# Tuning a minibinder against ester cyclase

A lone tryptophan sits among the methionines and prolines of a largely hydrophobic site on the target, ester cyclase. A 66-residue minibinder meets this surface with two helices.

Target sequence: MGVEENKATVQMFYDEVLNRGNLDVIDKMTAENYVDHTAPPGMPPGREGEKQWFTMLRAAFPDGQTTIDDIIAEGDKVAVRATMTGTHQGDFMGIPATGKPVTISGIDVTRFHEGQSVEHWGQWDMAALMQQLGVAPPPPQALETPEESETPEESENE

Starting binder: MSRKELERLLQAFLFYIHFQGIKPWNEEAMEELKEWIEFNKLTKEEAKEFIKMFKEAAEELKEASR

The structures are computed, and every verdict on binding is a prediction drawn from them, not a measurement. At the start, the binder's first helix sets Phe15 against that tryptophan, Trp53, while its second follows the target loop from Val135 to Pro138. Each trial mutates the binder, beginning from the best design so far.

## Trial 1: Gln11 to Met, Tyr16 to Ile

On the first helix, Gln11 rests against the target's Met93, and Tyr16 against its Ala127 and Met130. The double mutant is predicted to bind worse and is dropped. It cannot be placed reliably on the target, and neither mutation can be blamed alone.

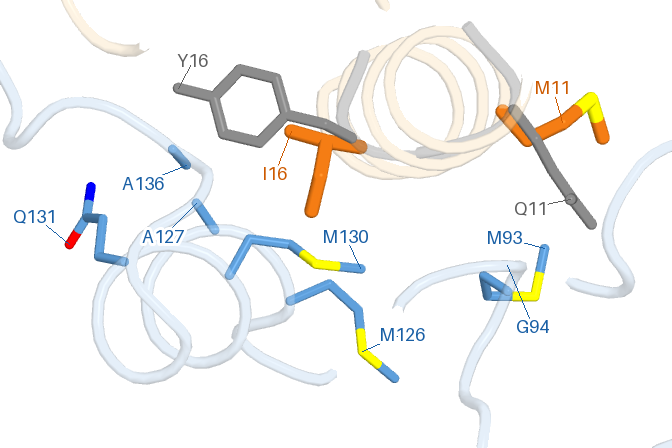
Gln11 to Met and Tyr16 to Ile, with old side chains gray, new ones orange, and target residues including Met93, Ala127 and Met130 blue. Here and below, any dashes link polar atoms that lie close in one sampled model; a bond that most other predictions lack is treated as absent in the text.

## Trial 2: Arg8 to Leu, Trp36 to Val

Arg8 lies on the target's Gly94 and Pro96, while Trp36, on the second helix, covers its Val135 through Pro137. This pair comes out far behind in the prediction, with no dependable placement. Valine may be too small to cover the loop, though losing arginine could also matter.

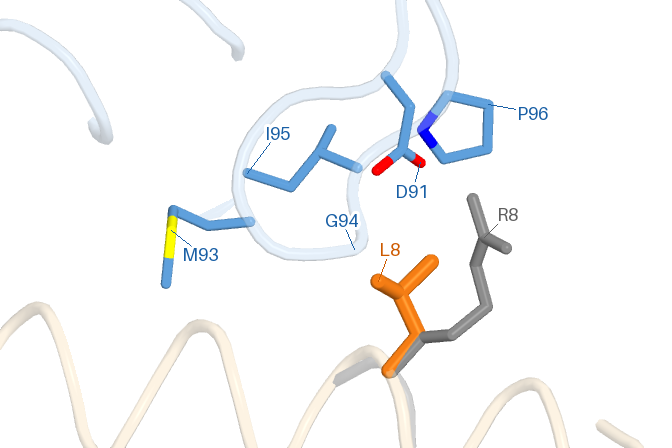
Arg8 to Leu, overlaid on the earlier pose near target Asp91, Gly94 and Pro96.

## Trial 3: Tyr16 to Arg, His18 to Met

Tyr16 touches the target helix at Ala127 and Met130. His18 hydrogen-bonds to the target backbone at Ala39 and leans on Pro40 and Pro41. Together the mutations are expected to hurt badly. The complex is too uncertain to read, but trading rings for flexible chains may cost packing.

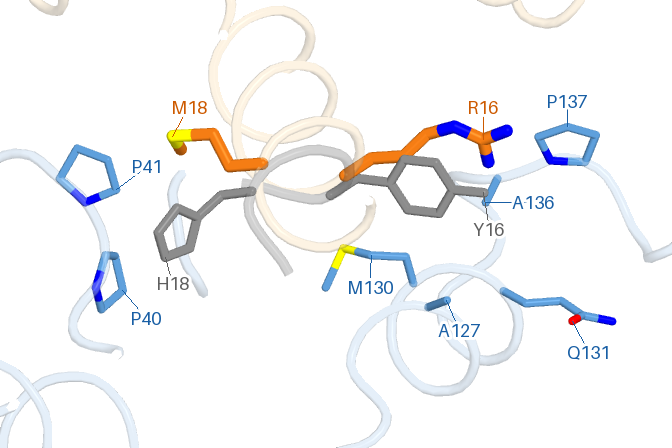
Tyr16 to Arg and His18 to Met, with target Pro40, Pro41, Ala127 and Met130.

## Trial 4: Phe39 to Met

Phe39, on the second helix, spans the target's Val135 through Pro138. Methionine is predicted to weaken binding, and its contacts are uncertain. Both residues are hydrophobic, so the ring's shape probably matters.

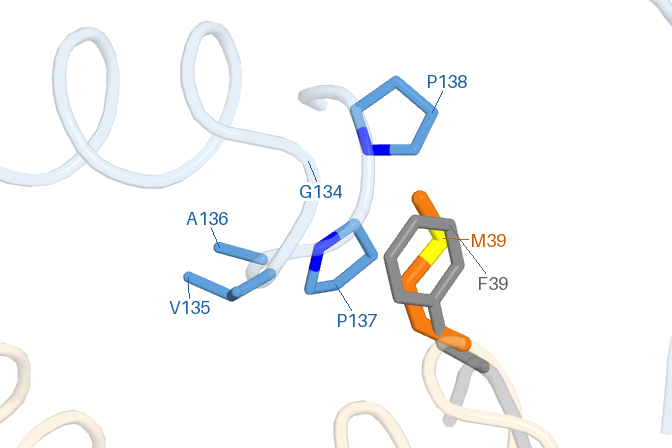
Phe39 to Met beside target Gly134 through Pro138.

## Trial 5: Ala12 to Phe

The methyl group of Ala12 meets the target's Ile95. Phenylalanine comes out behind in the prediction, so the starting design still stands. No trustworthy arrangement emerges, but there may be little room for a ring between the first helix and this target loop.

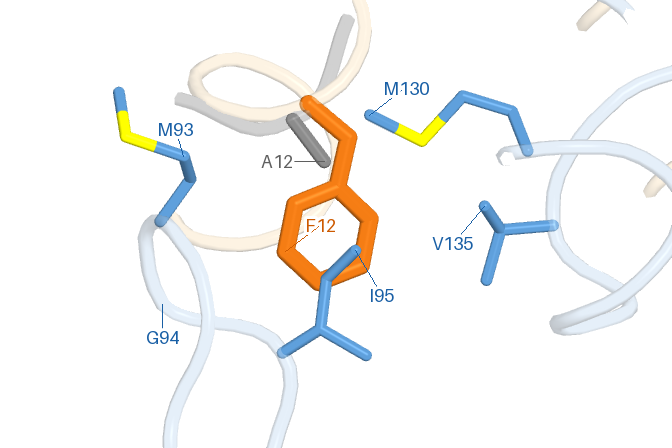
Ala12 to Phe near target Met93, Ile95 and Met130.

## Trial 6: Gln11 to Glu, His18 to Trp

Gln11 touches the target's Met93, and His18 engages its loop from Ala39 to Pro41. The combination is predicted to bind better and becomes the best design so far.

Glu11 keeps its contact and adds packing and a backbone hydrogen bond at the target's Gly94. Trp18 gives up histidine's hydrogen bond but lies across the same loop. Elsewhere, binder Ala12 gains a backbone hydrogen bond with target Met93, while binder Phe15 loses the target's Trp53, Phe92 and Met126. The broader ring may suit the prolines, but the credit cannot be divided between the mutations.

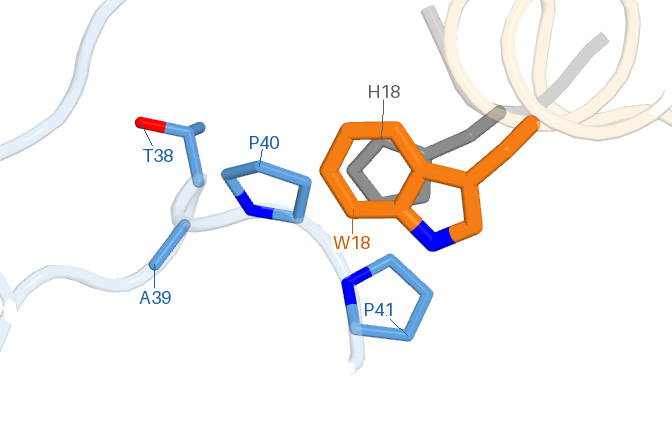
His18 to Trp beside target Thr38 through Pro41.

## Trial 7: Trp18 to Leu

The new Trp18 covers the target's Ala39, Pro40 and Pro41. Leucine is predicted to weaken binding sharply, and tryptophan stays. Leu18 reaches only Pro41, suggesting that coverage of this loop matters. Binder Glu11 also loses its hydrogen bond, and binder Phe39 its contact with target Pro138. The binder's Phe15 recovers its lost contacts, apparently without compensating.

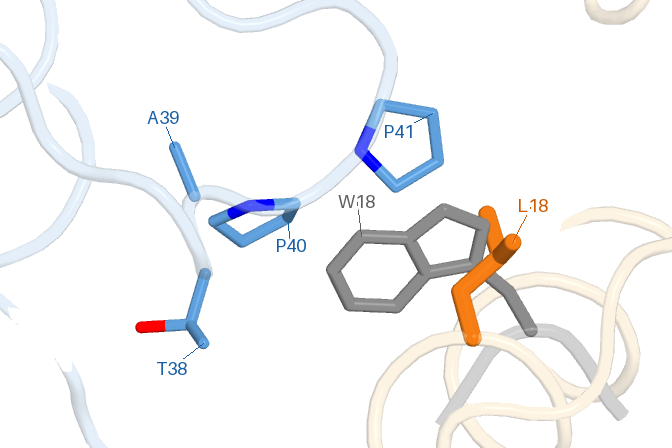
Trp18 to Leu beside target Thr38 through Pro41.

## Trial 8: Tyr16 to Phe, Trp36 to Tyr

Tyr16 now touches the target's Ala127, Met130 and Ala136, and Trp36 its Val135 through Pro137. The variant is predicted to bind far worse and has no reliable pose. Keeping both positions aromatic seems insufficient: the hydroxyl of Tyr16, the larger ring of Trp36, or both may be needed.

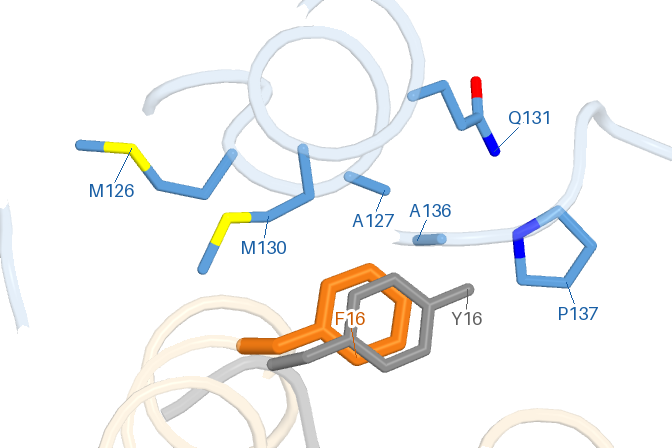
Tyr16 to Phe near target Ala127, Met130 and Ala136.

## Trial 9: Phe39 to Ile

In the best design so far, Phe39 stretches across the target's Gly134 through Pro138. Isoleucine is expected to hurt greatly. It retains only Pro137, probably because a short, branched side chain cannot span the loop. The binder's Arg8 and Glu11 also lose their hydrogen bonds to target Gly94, hinting at a wider shift.

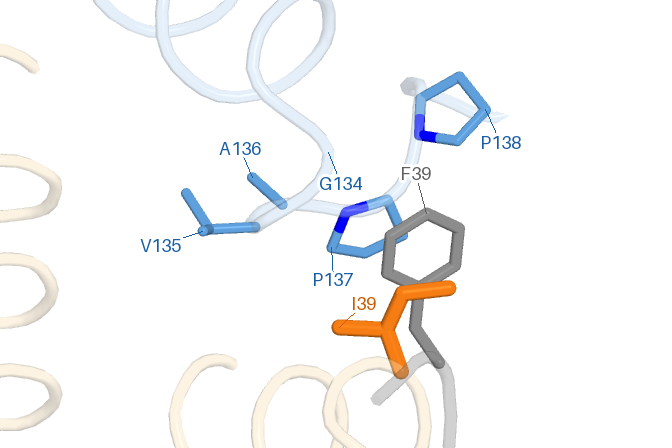
Phe39 to Ile beside target Gly134 through Pro138.

## Trial 10: Phe19 to Ser

On the first helix, Phe19 now contacts the target's Met93 and Met126. Serine comes out ahead in the prediction and is carried forward. Ser19 keeps only Met126, and binder Glu11 loses its hydrogen bond, but Phe15, one helical turn from the serine, regains the target's Trp53, Phe92 and Met126. Removing bulk plausibly lets that neighboring ring settle in.

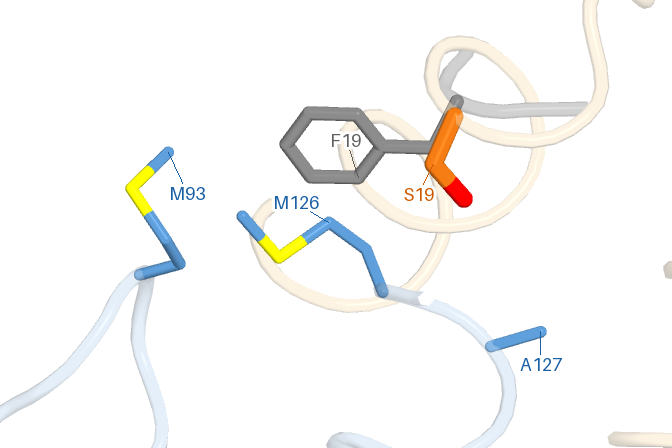
Phe19 to Ser with target Met93, Met126 and Ala127.

## Trial 11: Trp18 to Phe

Trp18 still lies over the target's Ala39 through Pro41. With phenylalanine, the design falls far behind in the prediction. Phe18 touches the same residues and adds the target's Thr38, so the contacts do not explain the loss. Taken with the leucine result, it suggests that tryptophan's broad face matters.

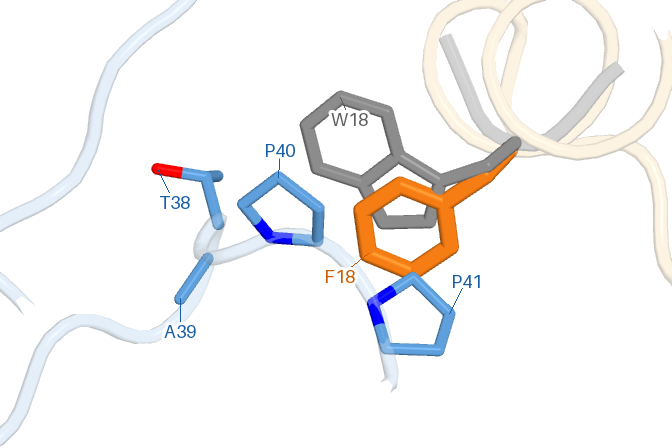
Trp18 to Phe beside target Thr38 through Pro41.

## Trial 12: Asn40 to His

Asn40, on the second helix, hydrogen-bonds to the backbone of the target's Val135. Histidine is predicted to strengthen binding and joins the best design so far. It preserves the bond and also presses against the valine. The likely advantage is a ring that offers both a polar group and a packing surface.

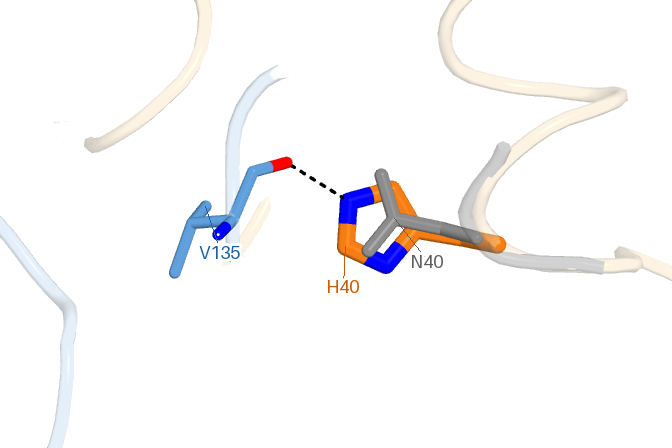
Asn40 to His beside target Val135.

## Trial 13: Phe39 to Arg

Phe39 now rests along the target's Gly134 through Pro137. The arginine variant is predicted to bind much worse. Arg39 hydrogen-bonds to the target backbone at Val135 but gives up the packing, probably a poor exchange on a nonpolar loop. Binder Ala12, Phe15 and Tyr16 also lose some contact, although Trp18 gains the target's Met126.

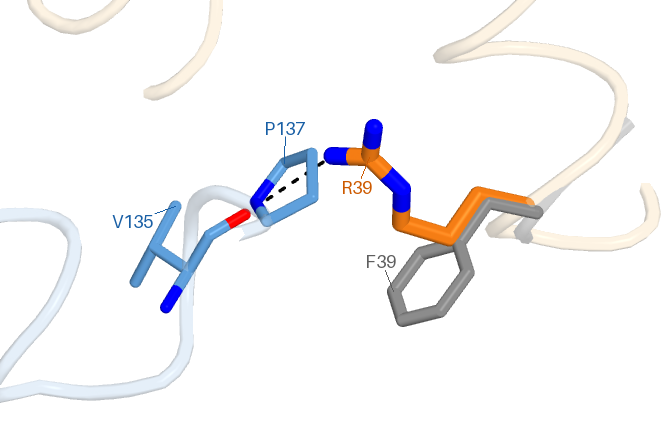
Phe39 to Arg near target Val135 and Pro137, with the old binder overlaid on the new pose.

## Trial 14: Trp36 to Ser, His40 to Ile

Trp36 covers the target's Val135 through Pro137, and His40 both touches and hydrogen-bonds to that valine. Replacing them is expected to hurt severely. No credible complex results, and the cause could be the lost tryptophan surface, isoleucine's lack of a polar group, or both.

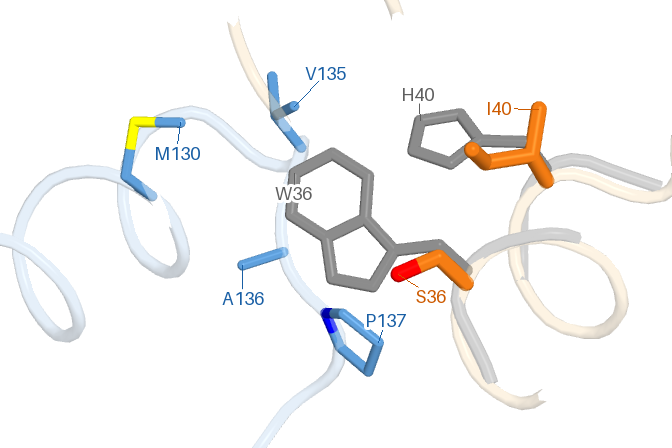
Trp36 to Ser and His40 to Ile, overlaid on the earlier pose near target Val135 through Pro137.

## Trial 15: Phe39 to Ala

This mutation removes the ring lying on the target's Gly134 through Pro137. It is predicted to weaken binding greatly, so phenylalanine remains. Ala39 makes no lasting target contact, and binder Arg8 no longer packs against target Gly94. Every substitution tried here suggests that the loop favors a broad, flat partner.

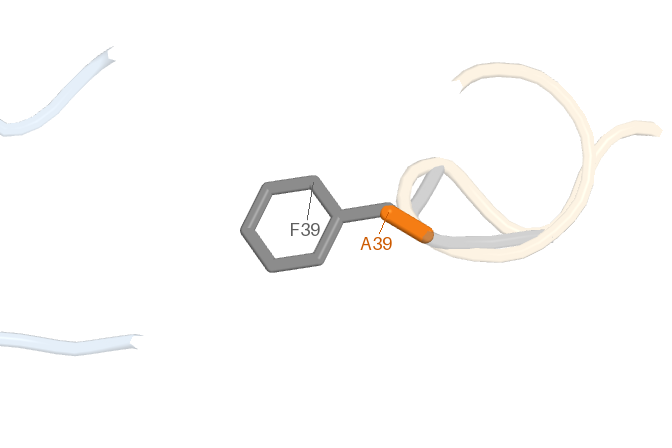
Phe39 to Ala, with the old binder overlaid on the new pose and no target residue near enough to draw.

## Trial 16: Ser19 to Lys, Glu35 to Arg

Ser19 touches the target's Met126, while Glu35, on the second helix, only grazes its Pro137. The pair comes out behind in the prediction and is not kept. Lys19 retains Met126 and hydrogen-bonds to the target backbone at Thr38. Arg35 meets the target's Pro137 and Pro140 and bonds to its backbone at Pro138. These added contacts do not account for the result, though ordering and partly burying long, charged side chains may be costly.

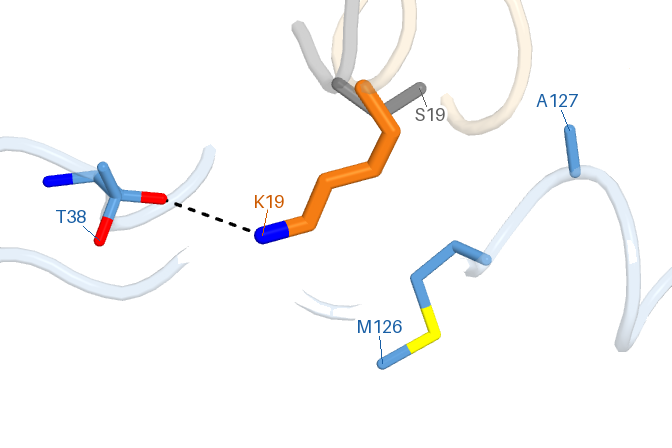
Ser19 to Lys with target Thr38, Met126 and Ala127.

## What the target wants

The best design overall carries Gln11 to Glu, His18 to Trp, Phe19 to Ser and Asn40 to His, and is predicted to bind far better than the start, with a confidently modelled interface.

Final binder: MSRKELERLLEAFLFYIWSQGIKPWNEEAMEELKEWIEFHKLTKEEAKEFIKMFKEAAEELKEASR

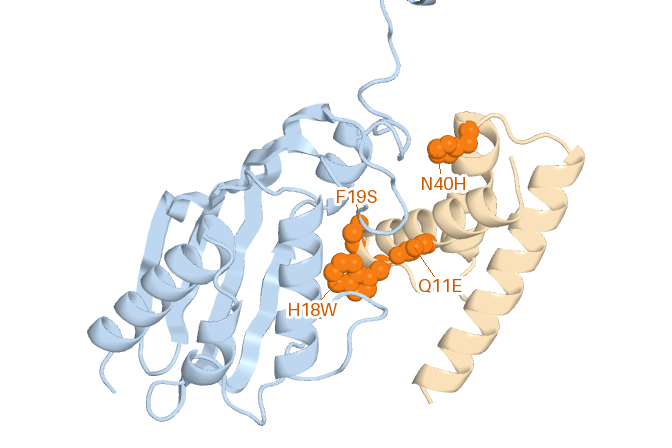
The final complex, with the target pale blue, the binder pale orange and the mutated side chains as orange spheres.

On the binder's first helix, the predictions favor tryptophan at 18 over the target's Pro40 and Pro41, and small residues at 12 and 19. Binder Phe15, never mutated, sits among the target's Trp53, Phe92 and methionines. Binder Tyr16 lies on the target helix, Glu11 touches the target's Met93 and Gly94, and Arg8 forms a salt bridge with its Asp91, though these binder positions are tested only in paired mutations.

On the second helix, the predictions favor phenylalanine at 39 along the target's Gly134 through Pro137, and a residue at 40 that both packs and hydrogen-bonds, as histidine does. Binder Trp36 looks worth keeping too, again on paired evidence. They argue against shrinking the ring at 18, replacing the ring at 39, crowding 12 or 19, and trading broad nonpolar packing for a charged side chain's hydrogen bond.